# Design review: a minibinder for a Rhizobium RelE/ParE family toxin

The target was a type II toxin-antitoxin system RelE/ParE family toxin from an unclassified Rhizobium.

Target sequence: MNVSFTPQATADLSEIHSYIREFDPSAADRILSRIRQVIEIFENFPLLGREGSINGTREFAISGLPYTIVYRIISAVDLDILTIVHQRKLYPPQQD

Starting binder sequence: SRLERELRVLIRLLRRALRETRDETAKRALRLALGEVREMIREVRAEGDPARARRALRDAVDYARKAYEGYRAYMAFKRREAAQ

Computed backbone of the complex, before any changes:
């Protein structure tokens, strides 16, 4: 599978890294590396995520971290990472 | 129940696959899948409403089945790749 990141997912990773780095810079790098390692598994195992709350999406909560990867299988060869959300944040996002 | 028995069979199949595979990518995927199944079982046990608990159990069975089928498909692909 070819894995692509949406602008939102790219921003989410940057926000996660910046947030953790304020408290523990080495943990920030380790946590991002772990998130990326899980995403790499989706290259060969795209069905590891549960069916998501938004139709057509899948979700995988990373054990031991407060983050869920939300993604979409676009075709037989393409998969998009849509967002990476904190478990205490509402998803899908609520709109005013 | 029938769903509980099916889940136990699927977990045994996933655990056996994890013990037997030498493919590192498959090992990582199987560990992730078993972790997710464990979390889904916790959710079933925490659900107080019997109808929602049964639905959550069905979801866990469906997930475990898809995980095992994905492992089988991956390994079949790897065998075909190696034969070429």
């Amino acid at each position: 599978m070819n894995v692509s990141f949406t602008p939102q997912a790219t921003a989410d990773l940057s926000e996660i890294h910046s947030y953790i780095r304020e408290f523990d810079p080495s943990a920030a790098d380790r946590i991002l590396s772990r998130i990326r390692q899980v995403i790499e598994i989706f290259e060969n195992f795209p069905l590891l995520g549960r069916e998501g709350s938004i139709n057509g999406t899948r979700e995988f909560a990373i054990s031991g971290l407060p983050y869920t990867i939300v993604y979409r299988i676009i075709s037989a060869v393409d998969l998009d990472i849509l967002t990476i959300v904190h478990q205490r944040k509402l998803y899908p996002p609520q709109q005013d | 129940s029938r769903l509980e028995r099916e889940l136990r069979v699927l977990i045994r199949l996933l655990r056996r696959a994890l013990r037997e595979t030498r493919d590192e990518t498959a090992k990582r995927a199987l560990r992730l899948a078993l972790g997710e199944v464990r979390e889904m079982i916790r959710e079933v046990r925490a659900e107080g409403d019997p109808a929602r608990a049964r639905r959550a159990l069905r979801d866990a069975v469906d997930y475990a089945r898809k995980a095992y089928e994905g492992y089988r498909a991956y390994m079949a692909f790897k065998r075909r790749e190696a034969a070429q």

All structures and binding effects here were computed rather than measured, so they may be mistaken.

## 1. Glu36Asp and Lys66Ala

Together, Glu36Asp and Lys66Ala were predicted to weaken binding greatly. Glu36, on binder helix 2, had lain against target Phe60 and formed a salt bridge with target Arg50. Lys66, on helix 3, had paired with target Glu51 while sitting near the like-charged target Arg58. The variant could not be placed reliably, and either shortened side chain could have been responsible.

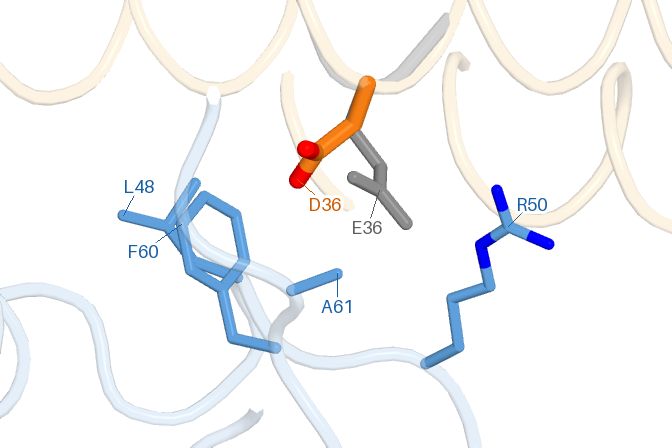
Glu36Asp overlaid on the parent pose, with the old side chain gray, the new one orange, and target Leu48, Arg50, Phe60 and Ala61 blue. Dashes in these pictures mark polar contacts in a single prediction; the text goes by what most predictions agree on, which may be fewer bonds.

## 2. Glu43Lys

Glu43Lys, on helix 2, was predicted to weaken binding. The glutamate had formed a salt bridge with target Arg50, whereas the lysine found no lasting partner and the binder adopted a different pose. Reversing the charge probably removed an attraction that helped position the helix.

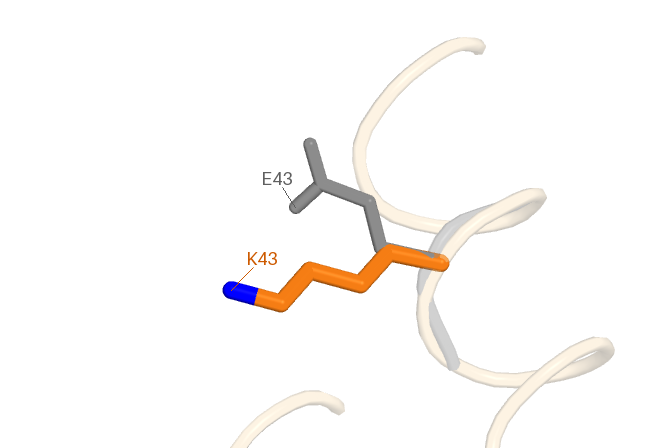
Glu43Lys, with the old binder overlaid on the new pose and no target residue near enough to draw.

## 3. Ala29Val and Ala33Val

Combining Ala29Val with Ala33Val made predicted binding much weaker. On helix 2, Ala29 had rested against target Phe45 and Ala33 had grazed target Leu48. No dependable pose emerged with the valines, whose branched side chains may have crowded the interface, though this variant did not separate their effects.

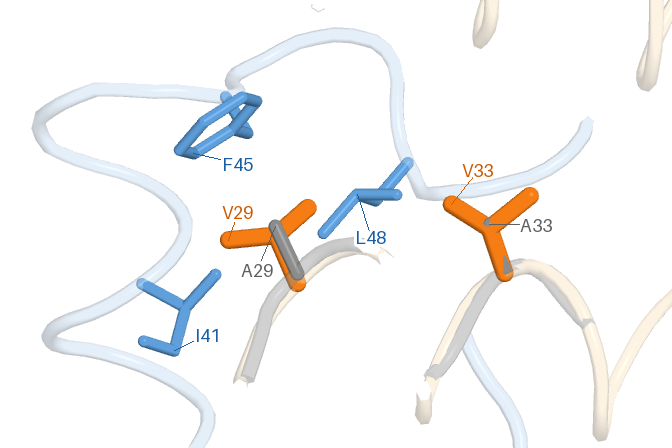
Ala29Val and Ala33Val overlaid on the parent pose, with target Ile41, Phe45 and Leu48.

## 4. Glu36Thr

A large loss of binding was predicted for Glu36Thr. Without the glutamate that had met target Arg50 and Phe60, the binder had no convincing placement. Threonine is short, branched near the backbone and less suited to helices, so reach or helix stability could have mattered as well as charge.

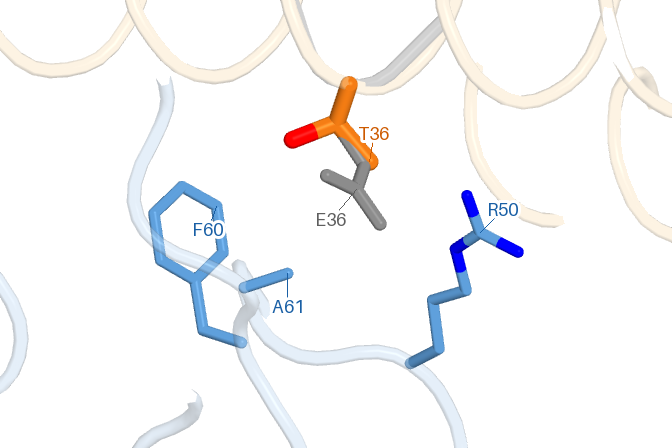
Glu36Thr overlaid on the parent pose, beside target Arg50, Phe60 and Ala61.

## 5. Glu36Gln

Glu36Gln was predicted to strengthen binding, and this variant replaced the starting design as the parent sequence. Glutamine gave up the salt bridge and only brushed target Leu48, Arg50 and Phe60, so the contacts did not explain the gain. Set beside threonine and aspartate, it suggested that a long polar side chain mattered more here than negative charge.

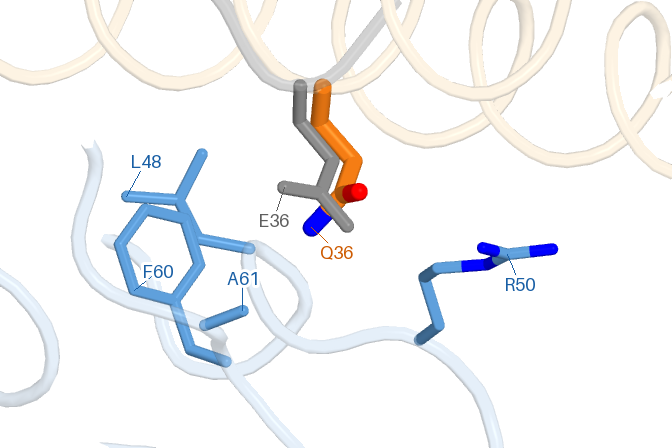
Glu36Gln with target Leu48, Arg50, Phe60 and Ala61.

## 6. Tyr71Leu and Tyr74Val

The helix 3 swaps Tyr71Leu and Tyr74Val sharply weakened predicted binding. Tyr71 had only skimmed target Phe45, while Leu71 settled against both it and target Leu48. Val74 kept the tyrosine's contact with target Phe45 but lost target Asn44. Elsewhere, binder Leu32 reached target Val38, and binder Lys78 reached target Asn44. Losing the broad ring at 74 may have outweighed these additions, but neither swap was tested alone.

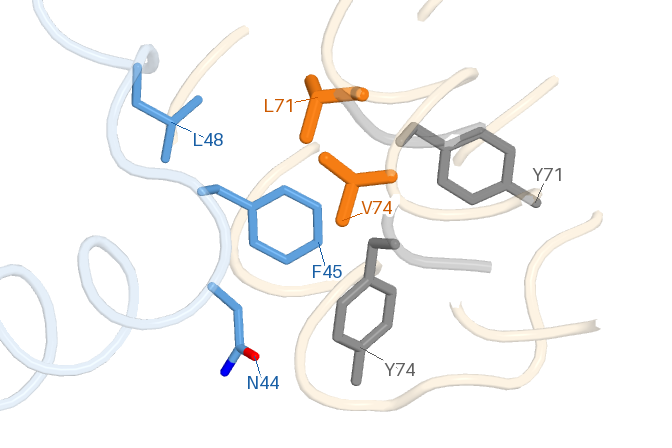
Tyr71Leu and Tyr74Val with target Asn44, Phe45 and Leu48.

## 7. Ala33Val

Alone, Ala33Val left predicted binding essentially unchanged, and the parent sequence kept alanine. Both side chains made only glancing contact with target Leu48. This tolerance pointed to Ala29Val as the likelier problem in variant 3, although that variant had also differed at position 36.

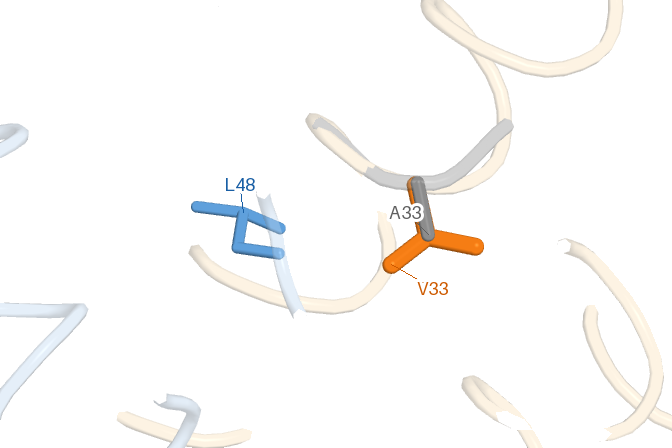
Ala33Val beside target Leu48.

## 8. Tyr63Phe

Tyr63Phe, on helix 3, was predicted to weaken binding severely. The tyrosine had leaned on target Leu48 and hydrogen-bonded to its backbone, and with phenylalanine the pose became uncertain. Because the swap removed only the hydroxyl, that bond was probably an important anchor.

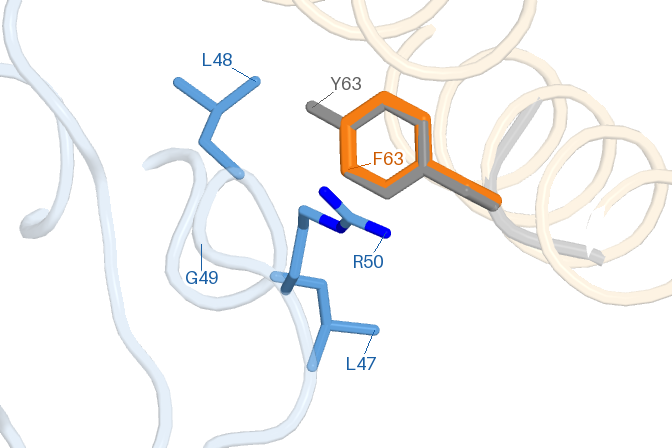
Tyr63Phe overlaid on the parent pose, with target Leu47, Leu48, Gly49 and Arg50.

## 9. Ala26Lys

With Ala26Lys, modelled binding fell steeply. The alanine, on helix 2, had sat at the fringe of target Phe45, and the lysine variant had no trustworthy pose. A long, charged side chain may have been hard to accommodate beside that aromatic ring.

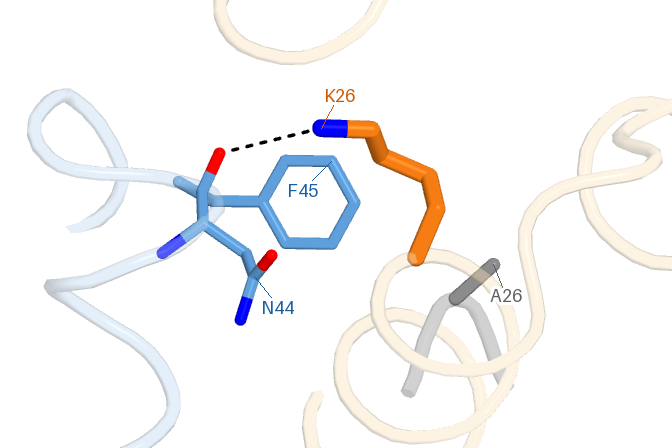
Ala26Lys with target Asn44 and Phe45.

## 10. Ala33His and Gln36Met

The variant carrying Ala33His and Gln36Met was predicted to bind far more weakly. Both original residues had lightly touched target Leu48, with Gln36 also near target Arg50 and Phe60. No reliable complex was obtained afterward. Histidine added polar bulk and methionine removed a polar amide, and either could have caused the loss.

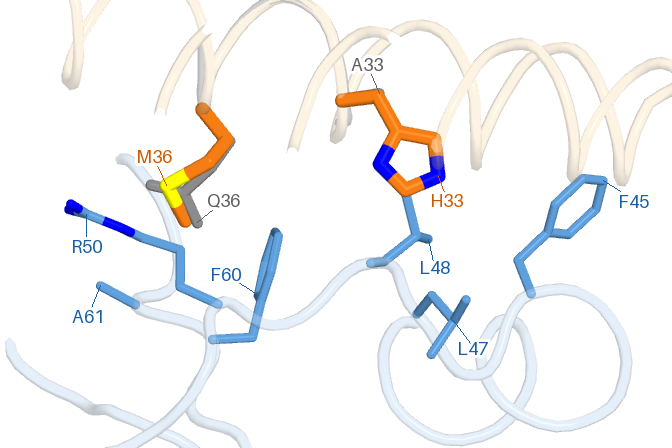
Ala33His and Gln36Met overlaid on the parent pose, with target Phe45, Leu47, Leu48, Arg50, Phe60 and Ala61.

## 11. Lys66Arg

Lys66Arg weakened predicted binding. The lysine's salt bridge to target Glu51 gave way to an arginine contact with target Asn44, and the pose shifted. Positive charge alone apparently did not preserve the pairing, perhaps because arginine's broader tip favored another position.

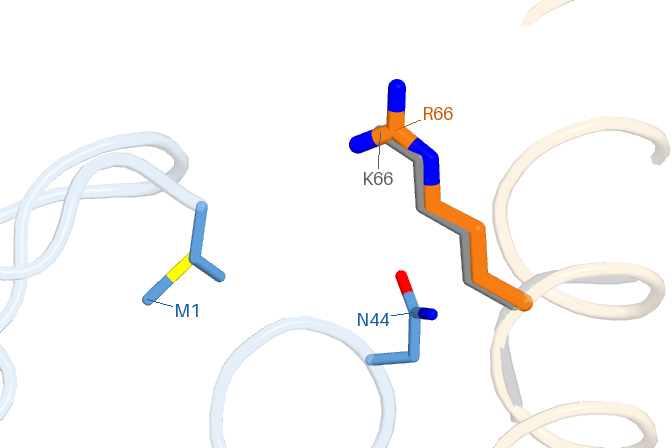
Lys66Arg, with the old binder overlaid on the new pose beside target Met1 and Asn44.

## 12. Ala33Asn

Much weaker binding was predicted for Ala33Asn. Alanine had only grazed target Leu48, yet asparagine left the binder without a well-defined placement. Since the similarly sized valine had been tolerated, the likelier problem was polarity beside that leucine, or asparagine's poor fit in a helix.

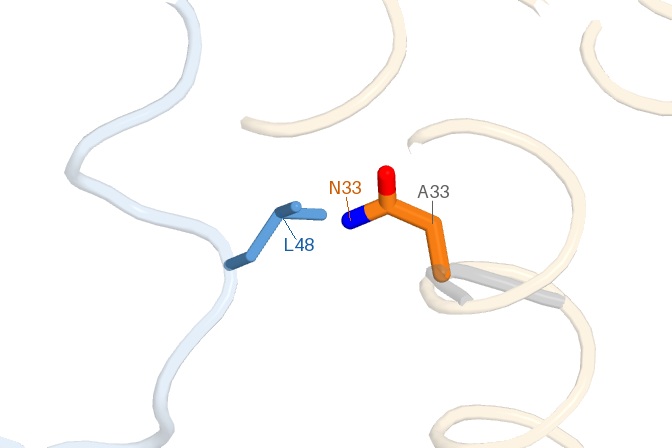
Ala33Asn overlaid on the parent pose, next to target Leu48.

## 13. Ala29Ser

Ala29Ser was predicted to weaken binding substantially. Alanine's methyl group had rested on target Phe45, and adding a hydroxyl left no credible pose. Burying a polar group against the ring was probably costly, while the earlier valine variant hinted that space was also limited.

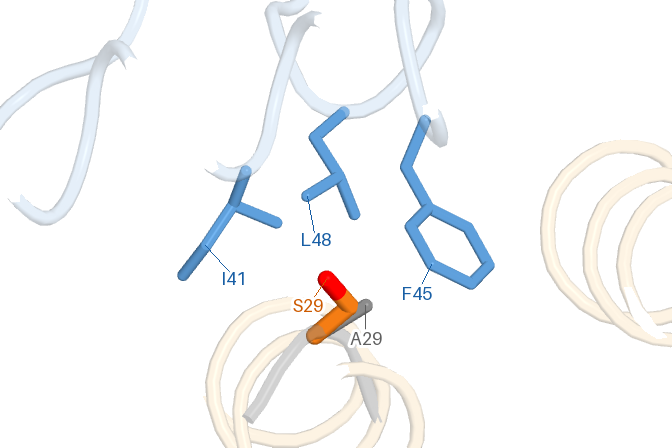
Ala29Ser overlaid on the parent pose, with target Ile41, Phe45 and Leu48.

## 14. Tyr63Leu

Predicted binding dropped sharply with Tyr63Leu. Leucine remained hydrophobic but could not reproduce the tyrosine's hydrogen bond to the backbone of target Leu48, and the binder's placement was again unreliable. As with phenylalanine, nonpolar contact seemed insufficient here.

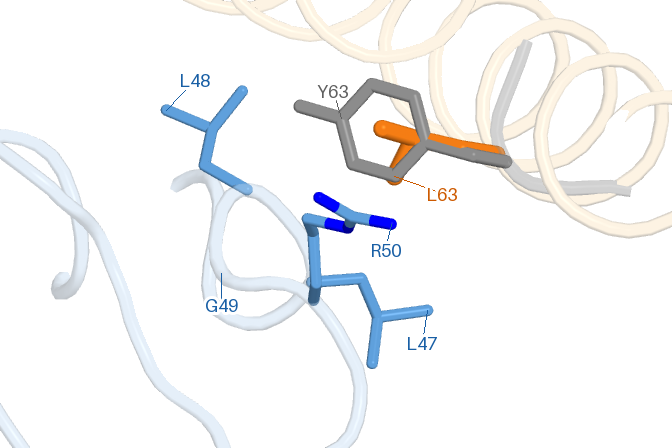
Tyr63Leu overlaid on the parent pose, with target Leu47, Leu48, Gly49 and Arg50.

## 15. Ala29Val and Leu32Gln

Pairing Ala29Val with Leu32Gln was predicted to weaken binding greatly. Binder Leu32 had covered a hydrophobic patch of target Ile41, Leu48 and Phe60, a helical turn from where binder Ala29 met target Phe45. The variant yielded no dependable pose. Crowding at 29 and polarity at 32 were both plausible causes.

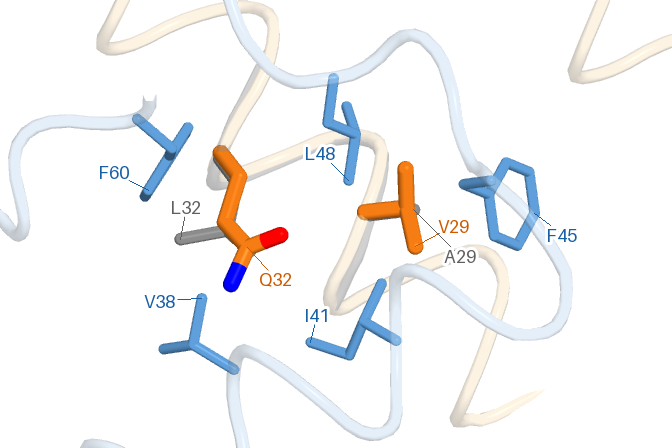
Ala29Val and Leu32Gln overlaid on the parent pose, with target Val38, Ile41, Phe45, Leu48 and Phe60.

## 16. Gly70Ser

Gly70Ser strengthened predicted binding and joined Glu36Gln in the parent sequence. Serine kept glycine's light contact with target Phe45 and also brushed target Leu47. It may have filled a small gap or steadied helix 3, since glycine makes a backbone flexible.

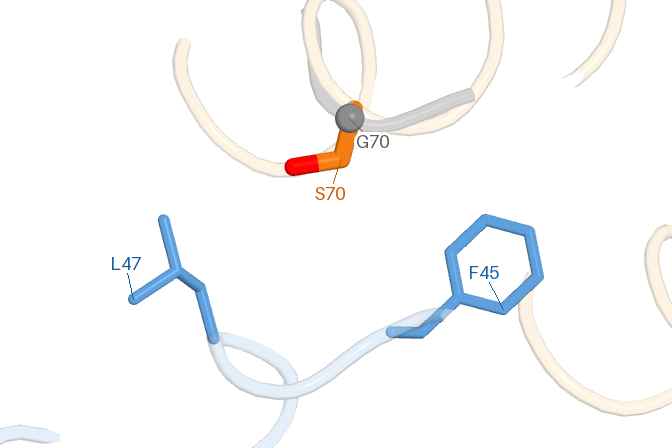
Gly70Ser with target Phe45 and Leu47.

## 17. Ala67Gln and Phe77Arg

Ala67Gln and Phe77Arg together were predicted to strengthen binding, and both were kept. Neither helix 3 position had previously made a lasting contact. Gln67 now hydrogen-bonded to the backbone of target Leu47 and lay against target Leu48, while Arg77 hydrogen-bonded to target Asn44. Binder Tyr63 also gained contact with target Arg50, and binder Leu32 lost target Ile41. The new hydrogen bonds plausibly helped, but neither swap could be credited separately.

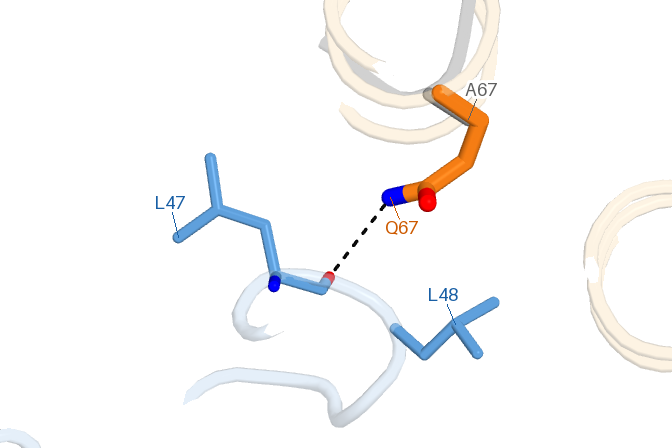
Ala67Gln with target Leu47 and Leu48.

## The final design and what the predictions favored

The best design carried Glu36Gln, Ala67Gln, Gly70Ser and Phe77Arg. It was predicted to bind far more strongly than the starting design, with a confidently modelled interface.

Final binder sequence: SRLERELRVLIRLLRRALRETRDETAKRALRLALGQVREMIREVRAEGDPARARRALRDAVDYARKQYESYRAYMARKRREAAQ

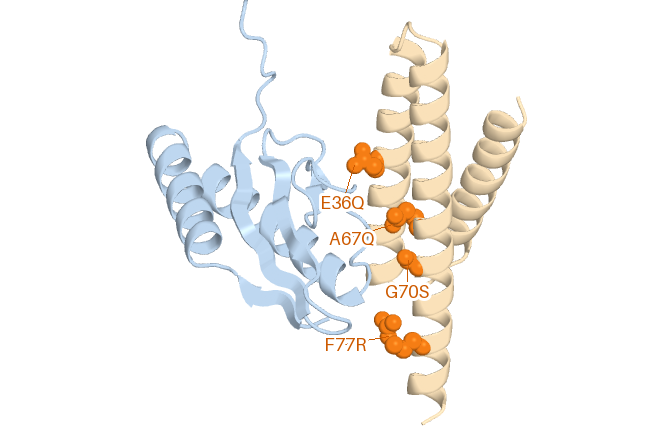
The whole final complex, with the target pale blue, the binder pale orange and side chains that differ from the start as orange spheres.

The predictions favored a binder that covered target Phe45, Leu48 and Phe60 with closely fitting, largely nonpolar surfaces. On helix 2, that meant alanine at 26 and 29, leucine at 32, and alanine or valine at 33. On helix 3, Ser70 and Tyr74 also met target Phe45. Support for binder Leu32 and Tyr74 came only from their contacts and from paired swaps.

Around this patch, the predictions favored well-placed polar groups: binder Tyr63 and Gln67 bonding to the backbone of the target's Leu47–Leu48 loop, and binder Arg77 reaching target Asn44. Target Arg50 was best served by glutamate at binder position 43 and neutral glutamine at 36, and lysine was preferred to arginine at 66. The changes to avoid were removing the hydroxyl at 63, reversing the charge at 43, shortening the side chain at 36, and placing polar or charged groups at 26, 29 or 33. Extra bulk at 29 was probably unfavorable too.